# Reading a minibinder interface on a phage tail assembly protein

The surface our binder covers is a stretch of helices and loops, with hydrophobic side chains bordered by polar and charged ones. It belongs to a phage tail assembly protein from Bacillota, of which this sequence may be one domain.

Target: MAKKYLPITLDKTRNLSYGMVALMKIEKKLGKPFAKLDFENEMTYEEIANILWAGLSHEDPTLTPEKVAELIDEYSDIQTAVEAMGQAMQDAFGSKNAPGATN

Starting binder, 83 residues: DEEEEEEEKEAKIKALREAIEEAFDMIKELQKELKKKKKELKKADDDEKEEIKSEIIKINLRLIALFMKLYKLMMELAEVENQ

This is the structural model for those sequences.
Amino acid sequence: MAKKYLPITLDKTRNLSYGMVALMKIEKKLGKPFAKLDFENEMTYEEIANILWAGLSHEDPTLTPEKVAELIDEYSDIQTAVEAMGQAMQDAFGSKNAPGATN
Amino acid sequence: DEEEEEEEKEAKIKALREAIEEAFDMIKELQKELKKKKKELKKADDDEKEEIKSEIIKINLRLIALFMKLYKLMMELAEVENQ
């Protein structure tokens, strides 16, 4: 799960990865278990920044969610960031799309 | 009672596998919708583009939430299977 990288253009080209460590960081920052997420409600901007930050931390542990939000505002936009996050998560599971791979 | 504990474990495993399968099915449906919306975006005029972009954002956010839920369900299943 952790070996697939998706490049995202911010202040420089950075690499997104959503392995187990990144997902643990997200759950800790959200303050609630993933099982309690309401998938029909929209994520807040803060939640989006936390999730993106977690995916970038493997490459640059000095980043903070606040810095990542600033980088999106300055060098990118929310649409591009959300699409990259979705693609990076899909890439982490994409080669194993079938439920049989997890059985 | 050991027999009762095994039945509870098997029921929990079945429930987790069903939830995982449901999450994969929802992901597949959203990925199909995302692909369709991206095609619509390419053909849209300027007035339509902003609405379609907003829909694409919503689809990607739902996908992100589903992948995180899927991760948690897979971890729970692995934990139960190791009991």

Every structure and effect on binding described here is computed, not measured. All edits are to the binder, whose second helix supplies most of the starting interface. Each mutant is built from and compared with the template, the best design so far.

## 1. Positions 31, 57 and 67

What happens if we change glutamine 31 to leucine, isoleucine 57 to phenylalanine and phenylalanine 67 to histidine?

Prediction: The edits are tolerated, and the template stays. Leu31 trades a hydrogen bond with the target's Gln90 for packing, while His67 gains a hydrogen bond to Gln90 and keeps the old ring's contacts. Phe57 reaches beyond target Gln79 to Ile78 and Val82. Gains and losses may cancel.

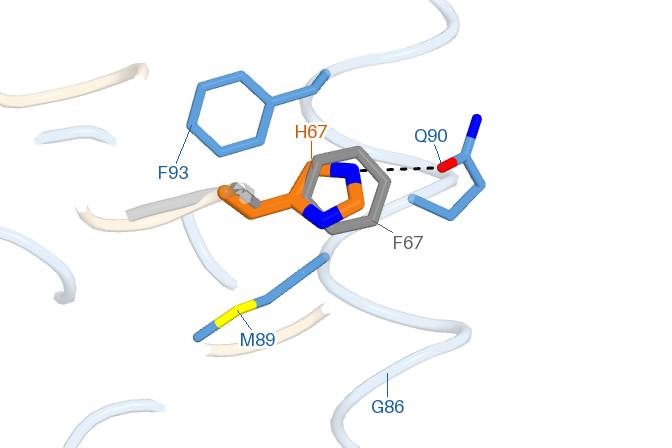
Phenylalanine 67 to histidine beside target Met89, Gln90 and Phe93, with the old side chain gray, the new one orange and target residues blue. Each close-up shows one of several predicted models, with close polar atoms joined by dashes; a bond that most other predictions lack is treated as absent in the text.

## 2. Positions 31 and 70

How does binding respond to glutamine 31 to glycine with leucine 70 to tyrosine?

Prediction: This mutant is expected to impair binding. Tyr70 rests on the target's Phe93, as leucine did, but Gly31 loses the hydrogen bond to target Gln90, and nothing replaces it. Glycine also tends to destabilize helices, which may add to the cost.

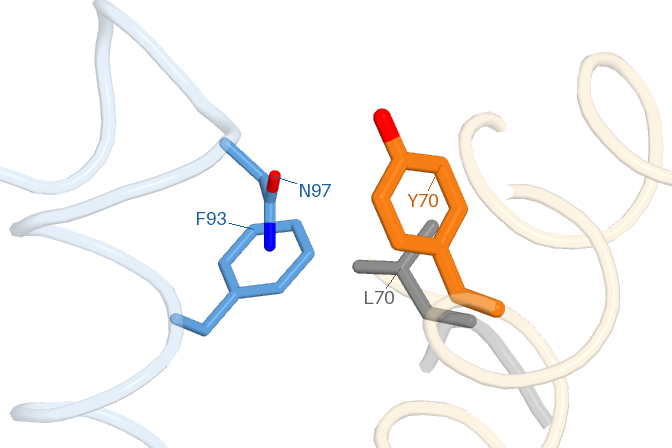
Leucine 70 to tyrosine, with target Phe93 and Asn97.

## 3. Positions 57 and 66

What about isoleucine 57 to glutamine and leucine 66 to aspartate, both in the second helix?

Prediction: The pair is damaging. Isoleucine packed against the target's Gln79, whereas Gln57 only grazes that area. Asp66 gives up a faint contact with target Phe39. Polar side chains probably cover these spots less well than hydrophobic ones.

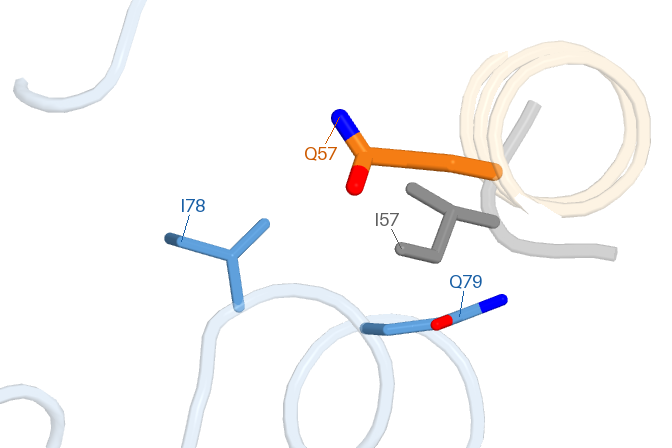
Isoleucine 57 to glutamine, with target Ile78 and Gln79.

## 4. Positions 24, 60 and 66

Suppose we change phenylalanine 24 to tyrosine, asparagine 60 to leucine and leucine 66 to tryptophan. What follows?

Prediction: Modelled binding is impaired. Trp66 now packs on the target's Phe39, and Leu60 adds target Glu83 to its Val82 contact. However, Tyr24 leaves target Asn97 and merely brushes Ser95 and Lys96, while the binder's Tyr71 loses target Phe34. New contacts need not make a better interface.

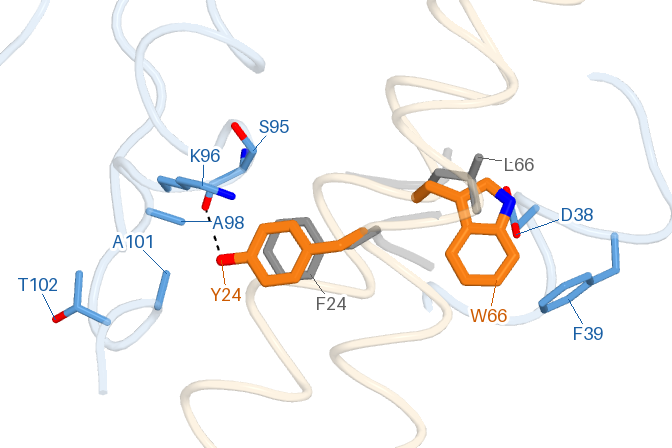
Phenylalanine 24 to tyrosine and leucine 66 to tryptophan, with target Phe39, Ser95 and Lys96.

## 5. Positions 65, 68 and 77

What do you expect from alanine 65 to arginine, methionine 68 to leucine and leucine 77 to isoleucine?

Prediction: All three together are tolerated, leaving the template unchanged. Arg65 keeps alanine's contact with the target's Phe39, forms a salt bridge to Glu47 and hydrogen-bonds to the backbone of Asp38 and Asn41. Leu68 stays in a hydrophobic patch, exchanging target Ile51 for Leu37, and position 77 remains off the interface. The contacts do not explain why the new bonds bring no gain.

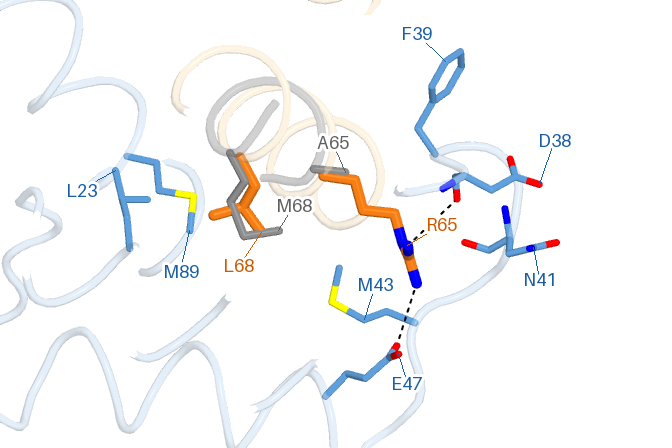
Methionine 68 to leucine and alanine 65 to arginine, with target Asp38, Phe39, Asn41, Glu47 and Met89.

## 6. Positions 61 and 64

How does the second helix take leucine 61 to valine with isoleucine 64 to tryptophan?

Prediction: The combination is severely damaging, and no reliable binding arrangement emerges. In the template, Leu61 lies on the target's Met43, Ile48 and Val82, and Ile64 fits among Met43, Ile51, Met85, Gly86 and Met89. Tryptophan may be too large for that space, and valine too short for its own.

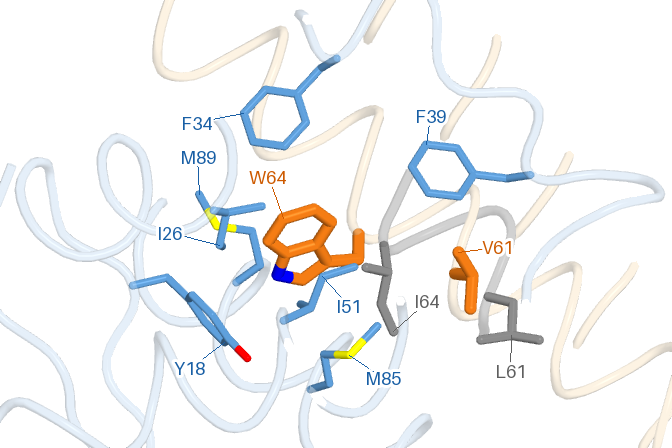
Isoleucine 64 to tryptophan and leucine 61 to valine, with target Ile51, Met85 and Met89.

## 7. Positions 57 and 60

Where do isoleucine 57 to valine and asparagine 60 to leucine take us?

Prediction: These edits should impair binding. Val57 touches the target's Val82 as well as Gln79, and Leu60 again reaches Glu83, but the binder's Gln31 loses its hydrogen bond to target Gln90. Leu60 has now appeared in two poorer mutants, perhaps because it suits an acidic neighbor less well than asparagine does.

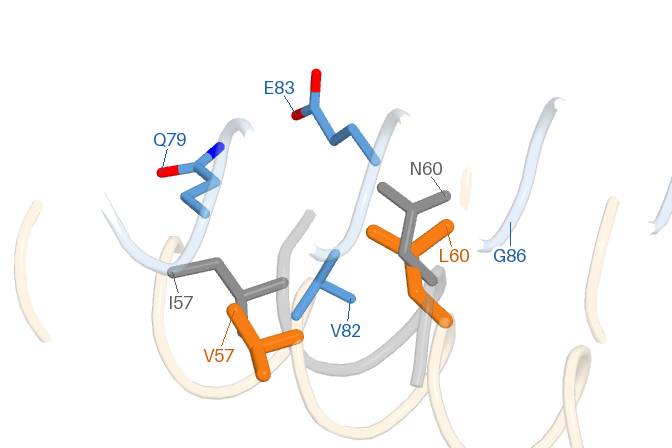
Asparagine 60 to leucine and isoleucine 57 to valine, with target Gln79, Val82 and Glu83.

## 8. Positions 31 and 60

What is the effect of glutamine 31 to tryptophan and asparagine 60 to histidine?

Prediction: This mutant is expected to impair binding sharply. Trp31 packs against the target's Gln90 in place of the hydrogen bond, and His60 covers Val82 and Glu83. Farther along, the binder's Tyr71 loses target Met20 and Phe34, suggesting that the rings shift how the binder sits.

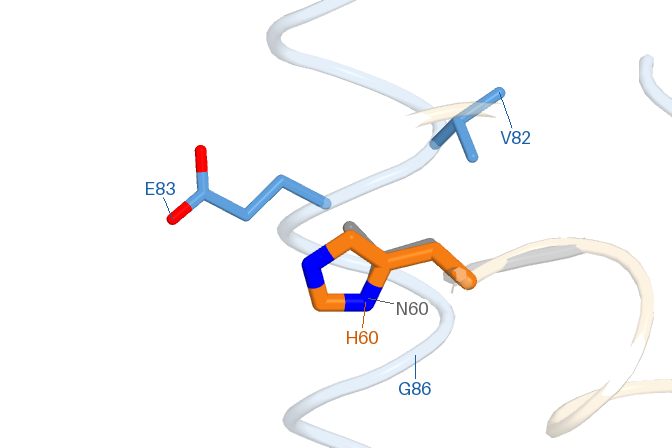
Asparagine 60 to histidine, with target Val82, Glu83 and Gly86.

## 9. Positions 53 and 64

What if we change lysine 53 to histidine and isoleucine 64 to tyrosine?

Prediction: The result is highly damaging, with no dependable placement of the binder. The template's Lys53 leans on the target's Gln79, while Ile64 sits in the methionine-rich patch. Both mutants with an aromatic ring at 64 fare badly, which points to crowding, although each carries another edit.

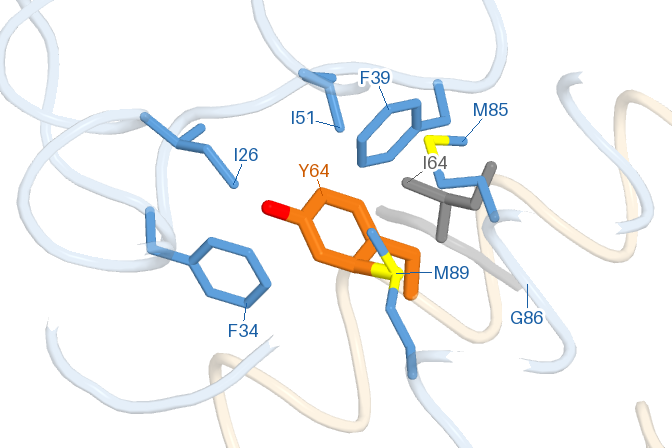
Isoleucine 64 to tyrosine, with target Ile51, Met85, Gly86 and Met89.

## 10. Positions 71 and 72

How much do tyrosine 71 to phenylalanine and lysine 72 to asparagine matter?

Prediction: The pair is tolerated, and we keep the template. Phe71 retains the target's Met20 and Leu23 but loses Met1, Phe34 and Phe93. Asn72 still touches Phe34, without lysine's salt bridge to target Glu27. Apparently neither that bridge nor the tyrosine hydroxyl is essential.

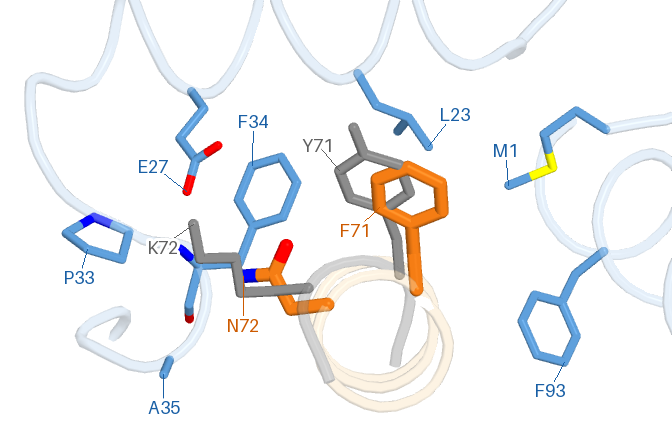
Tyrosine 71 to phenylalanine and lysine 72 to asparagine, with target Leu23, Glu27, Phe34 and Phe93.

## 11. Positions 38, 69 and 72

What comes of lysine 38 to leucine, lysine 69 to leucine and lysine 72 to glutamate?

Prediction: Modelled binding is about the same, so these tolerated edits are not carried forward. The salt bridges from 38 to the target's Glu83 and from 72 to its Glu27 disappear. Though close to Glu27's like charge, Glu72 packs on target Pro33 and Phe34 and hydrogen-bonds to the backbone of Phe34 and Ala35. Leu69 settles on Ala35. These gains may offset the lost charge pairs.

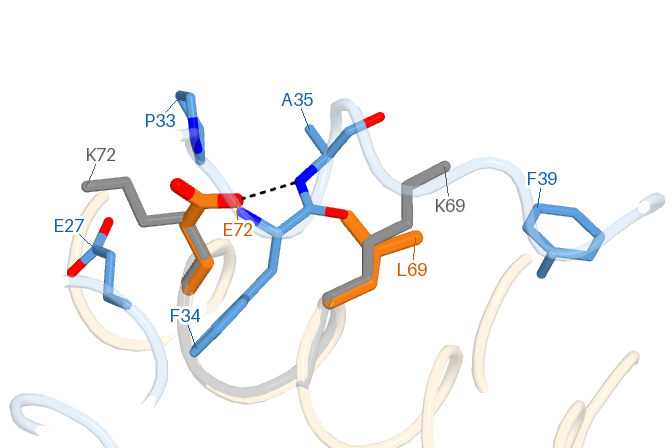
Lysine 72 to glutamate and lysine 69 to leucine, with target Glu27, Pro33, Phe34 and Ala35.

## 12. Positions 72 and 74

And lysine 72 to glutamate together with methionine 74 to arginine?

Prediction: This mutant is expected to improve binding and becomes the template. Glu72 again swaps its salt bridge for backbone hydrogen bonds at the target's Phe34 and Ala35. Where methionine packed on target Phe93, Arg74 hydrogen-bonds to that residue's backbone. Arginine is a good donor for the carbonyls at a helix end, though neither edit is tested alone.

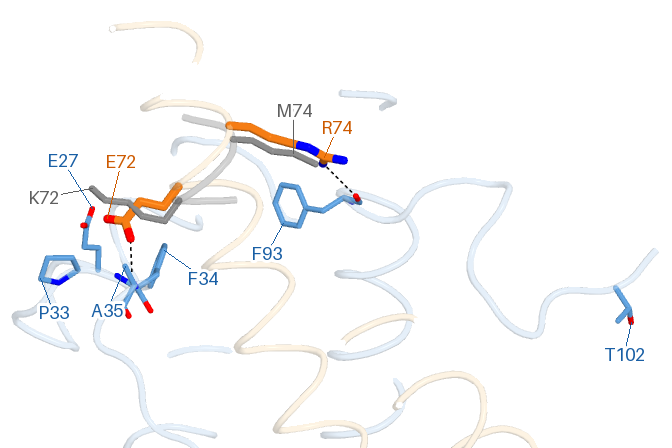
Lysine 72 to glutamate and methionine 74 to arginine, with target Glu27, Phe34, Ala35 and Phe93.

## 13. Positions 31 and 67

How does this template respond to glutamine 31 to phenylalanine and phenylalanine 67 to arginine?

Prediction: The edits are damaging. The old ring at 67 spanned the target's Met89, Gln90, Phe93 and Gly94, but Arg67 keeps only Gln90. Phe31 loses glutamine's light touch on Gln90. A flexible, charged chain seems a poor substitute for a ring on this largely nonpolar surface.

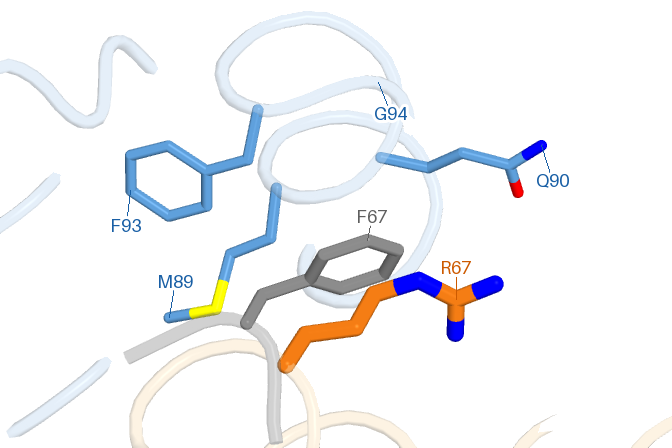
Phenylalanine 67 to arginine, with target Met89, Gln90, Phe93 and Gly94.

## 14. Positions 23, 60 and 74

What would you guess for alanine 23 to valine, asparagine 60 to glutamate and arginine 74 to glutamine?

Prediction: Together they should impair binding. Gln74 touches the target's Asn97 but lacks arginine's bond to the Phe93 backbone. Glu60 stays on target Val82, possibly bringing its charge too near Glu83. Position 23 makes no lasting target contact either way.

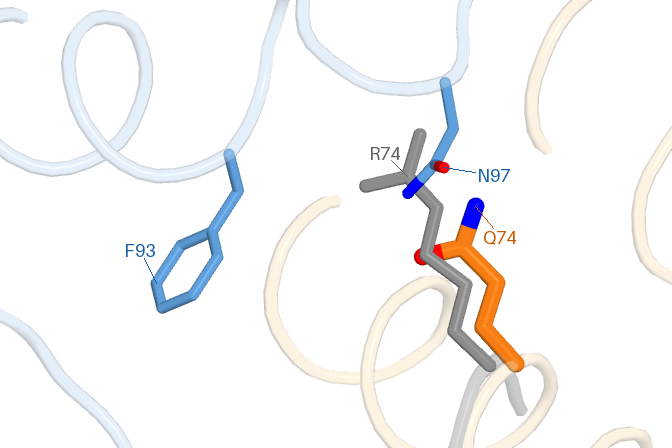
Arginine 74 to glutamine, with target Phe93 and Asn97.

## 15. Positions 64, 67 and 72

How do isoleucine 64 to methionine, phenylalanine 67 to tryptophan and glutamate 72 to arginine fare?

Prediction: This set is damaging. Met64 exchanges the target's Ile51 for Met43, and Trp67 covers the same residues as phenylalanine. Arg72 restores the salt bridge to target Glu27 but gives up the backbone hydrogen bonds. Those bonds may matter more, although either other edit could share the blame.

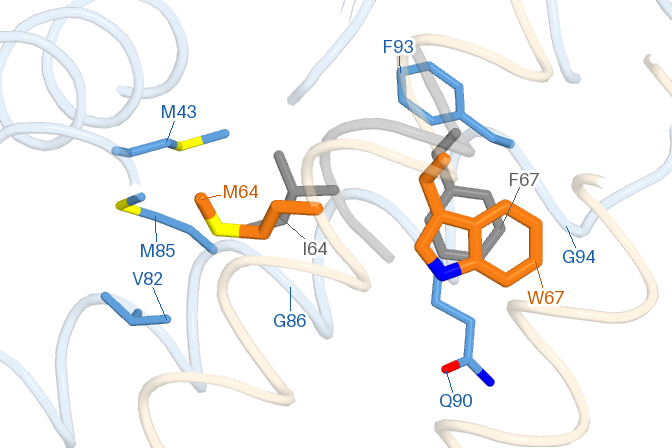
Isoleucine 64 to methionine and phenylalanine 67 to tryptophan, with target Met43, Met85, Gln90 and Phe93.

## 16. Positions 28 and 35

What do lysine 28 to arginine and lysine 35 to tyrosine do in the first helix?

Prediction: They are tolerated, and the template stands. Neither position holds a steady contact with the target before or after, which probably explains the neutral result.

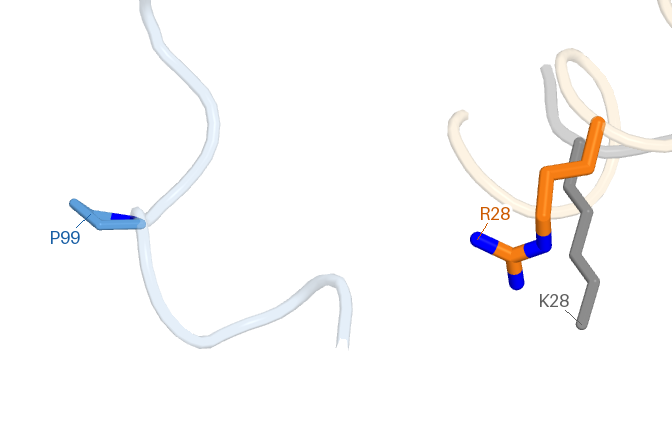
Lysine 28 to arginine, with target Pro99.

## 17. Positions 41, 53 and 67

What happens with leucine 41 to glutamine, lysine 53 to threonine and phenylalanine 67 to tyrosine?

Prediction: The combination is advantageous and becomes the template. Gln41 hydrogen-bonds to the target's Gln79, where leucine made no steady contact. Thr53 keeps lysine's packing on Gln79, and the binder's Ile56 joins it. Tyr67 preserves the ring's contacts. A snugger fit around Gln79 is a plausible cause, but no edit is isolated.

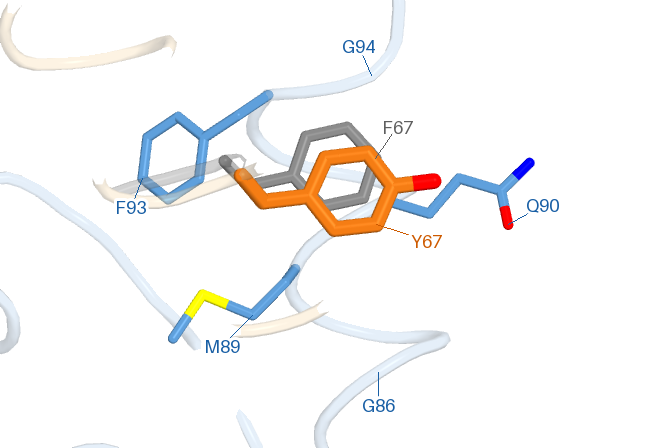
Phenylalanine 67 to tyrosine, with target Met89, Gln90, Phe93 and Gly94.

## The final design

Mutant 17 is the best overall, carrying Gln41, Thr53, Tyr67, Glu72 and Arg74. It is predicted to improve binding greatly over the start, with a confidently modelled interface.

Final binder: DEEEEEEEKEAKIKALREAIEEAFDMIKELQKELKKKKKEQKKADDDEKEEITSEIIKINLRLIALYMKLYELRMELAEVENQ

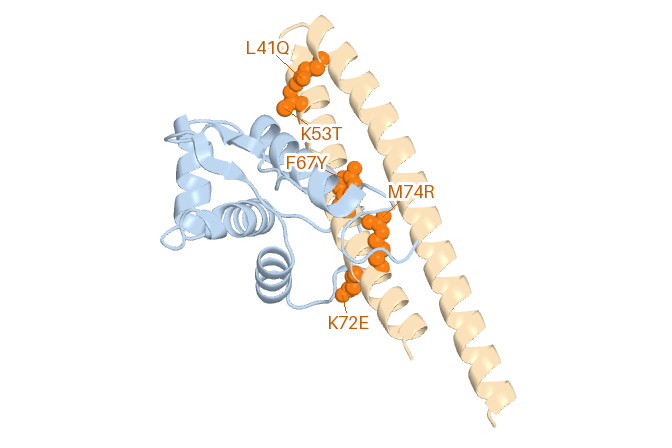
The final complex, with the target pale blue, the binder pale orange and side chains that differ from the start as orange spheres.

## What does this target want?

The predictions favor an aliphatic core on the binder's second helix: Ile57, Leu61, Ile64 and Met68, covering the target's Val82, Met85, Met89 and Phe34. Beside it, they favor phenylalanine or tyrosine at binder positions 67 and 71, facing target Phe93 and Leu23.

At the edges, they favor hydrogen bonding: the binder's Glu72 to the target backbone at Phe34 and Ala35, Arg74 to the backbone at Phe93 and Ser95, and Gln41 and Gln31 to target Gln79 and Gln90.

Since edits always come in groups, the warnings are inferences. The predictions argue most strongly against large rings at binder position 64, and also against replacing Asn60, putting arginine at 67, or putting glycine or an aromatic at 31. They give no reason to pursue a salt bridge to the target's Glu27 at the expense of backbone hydrogen bonds.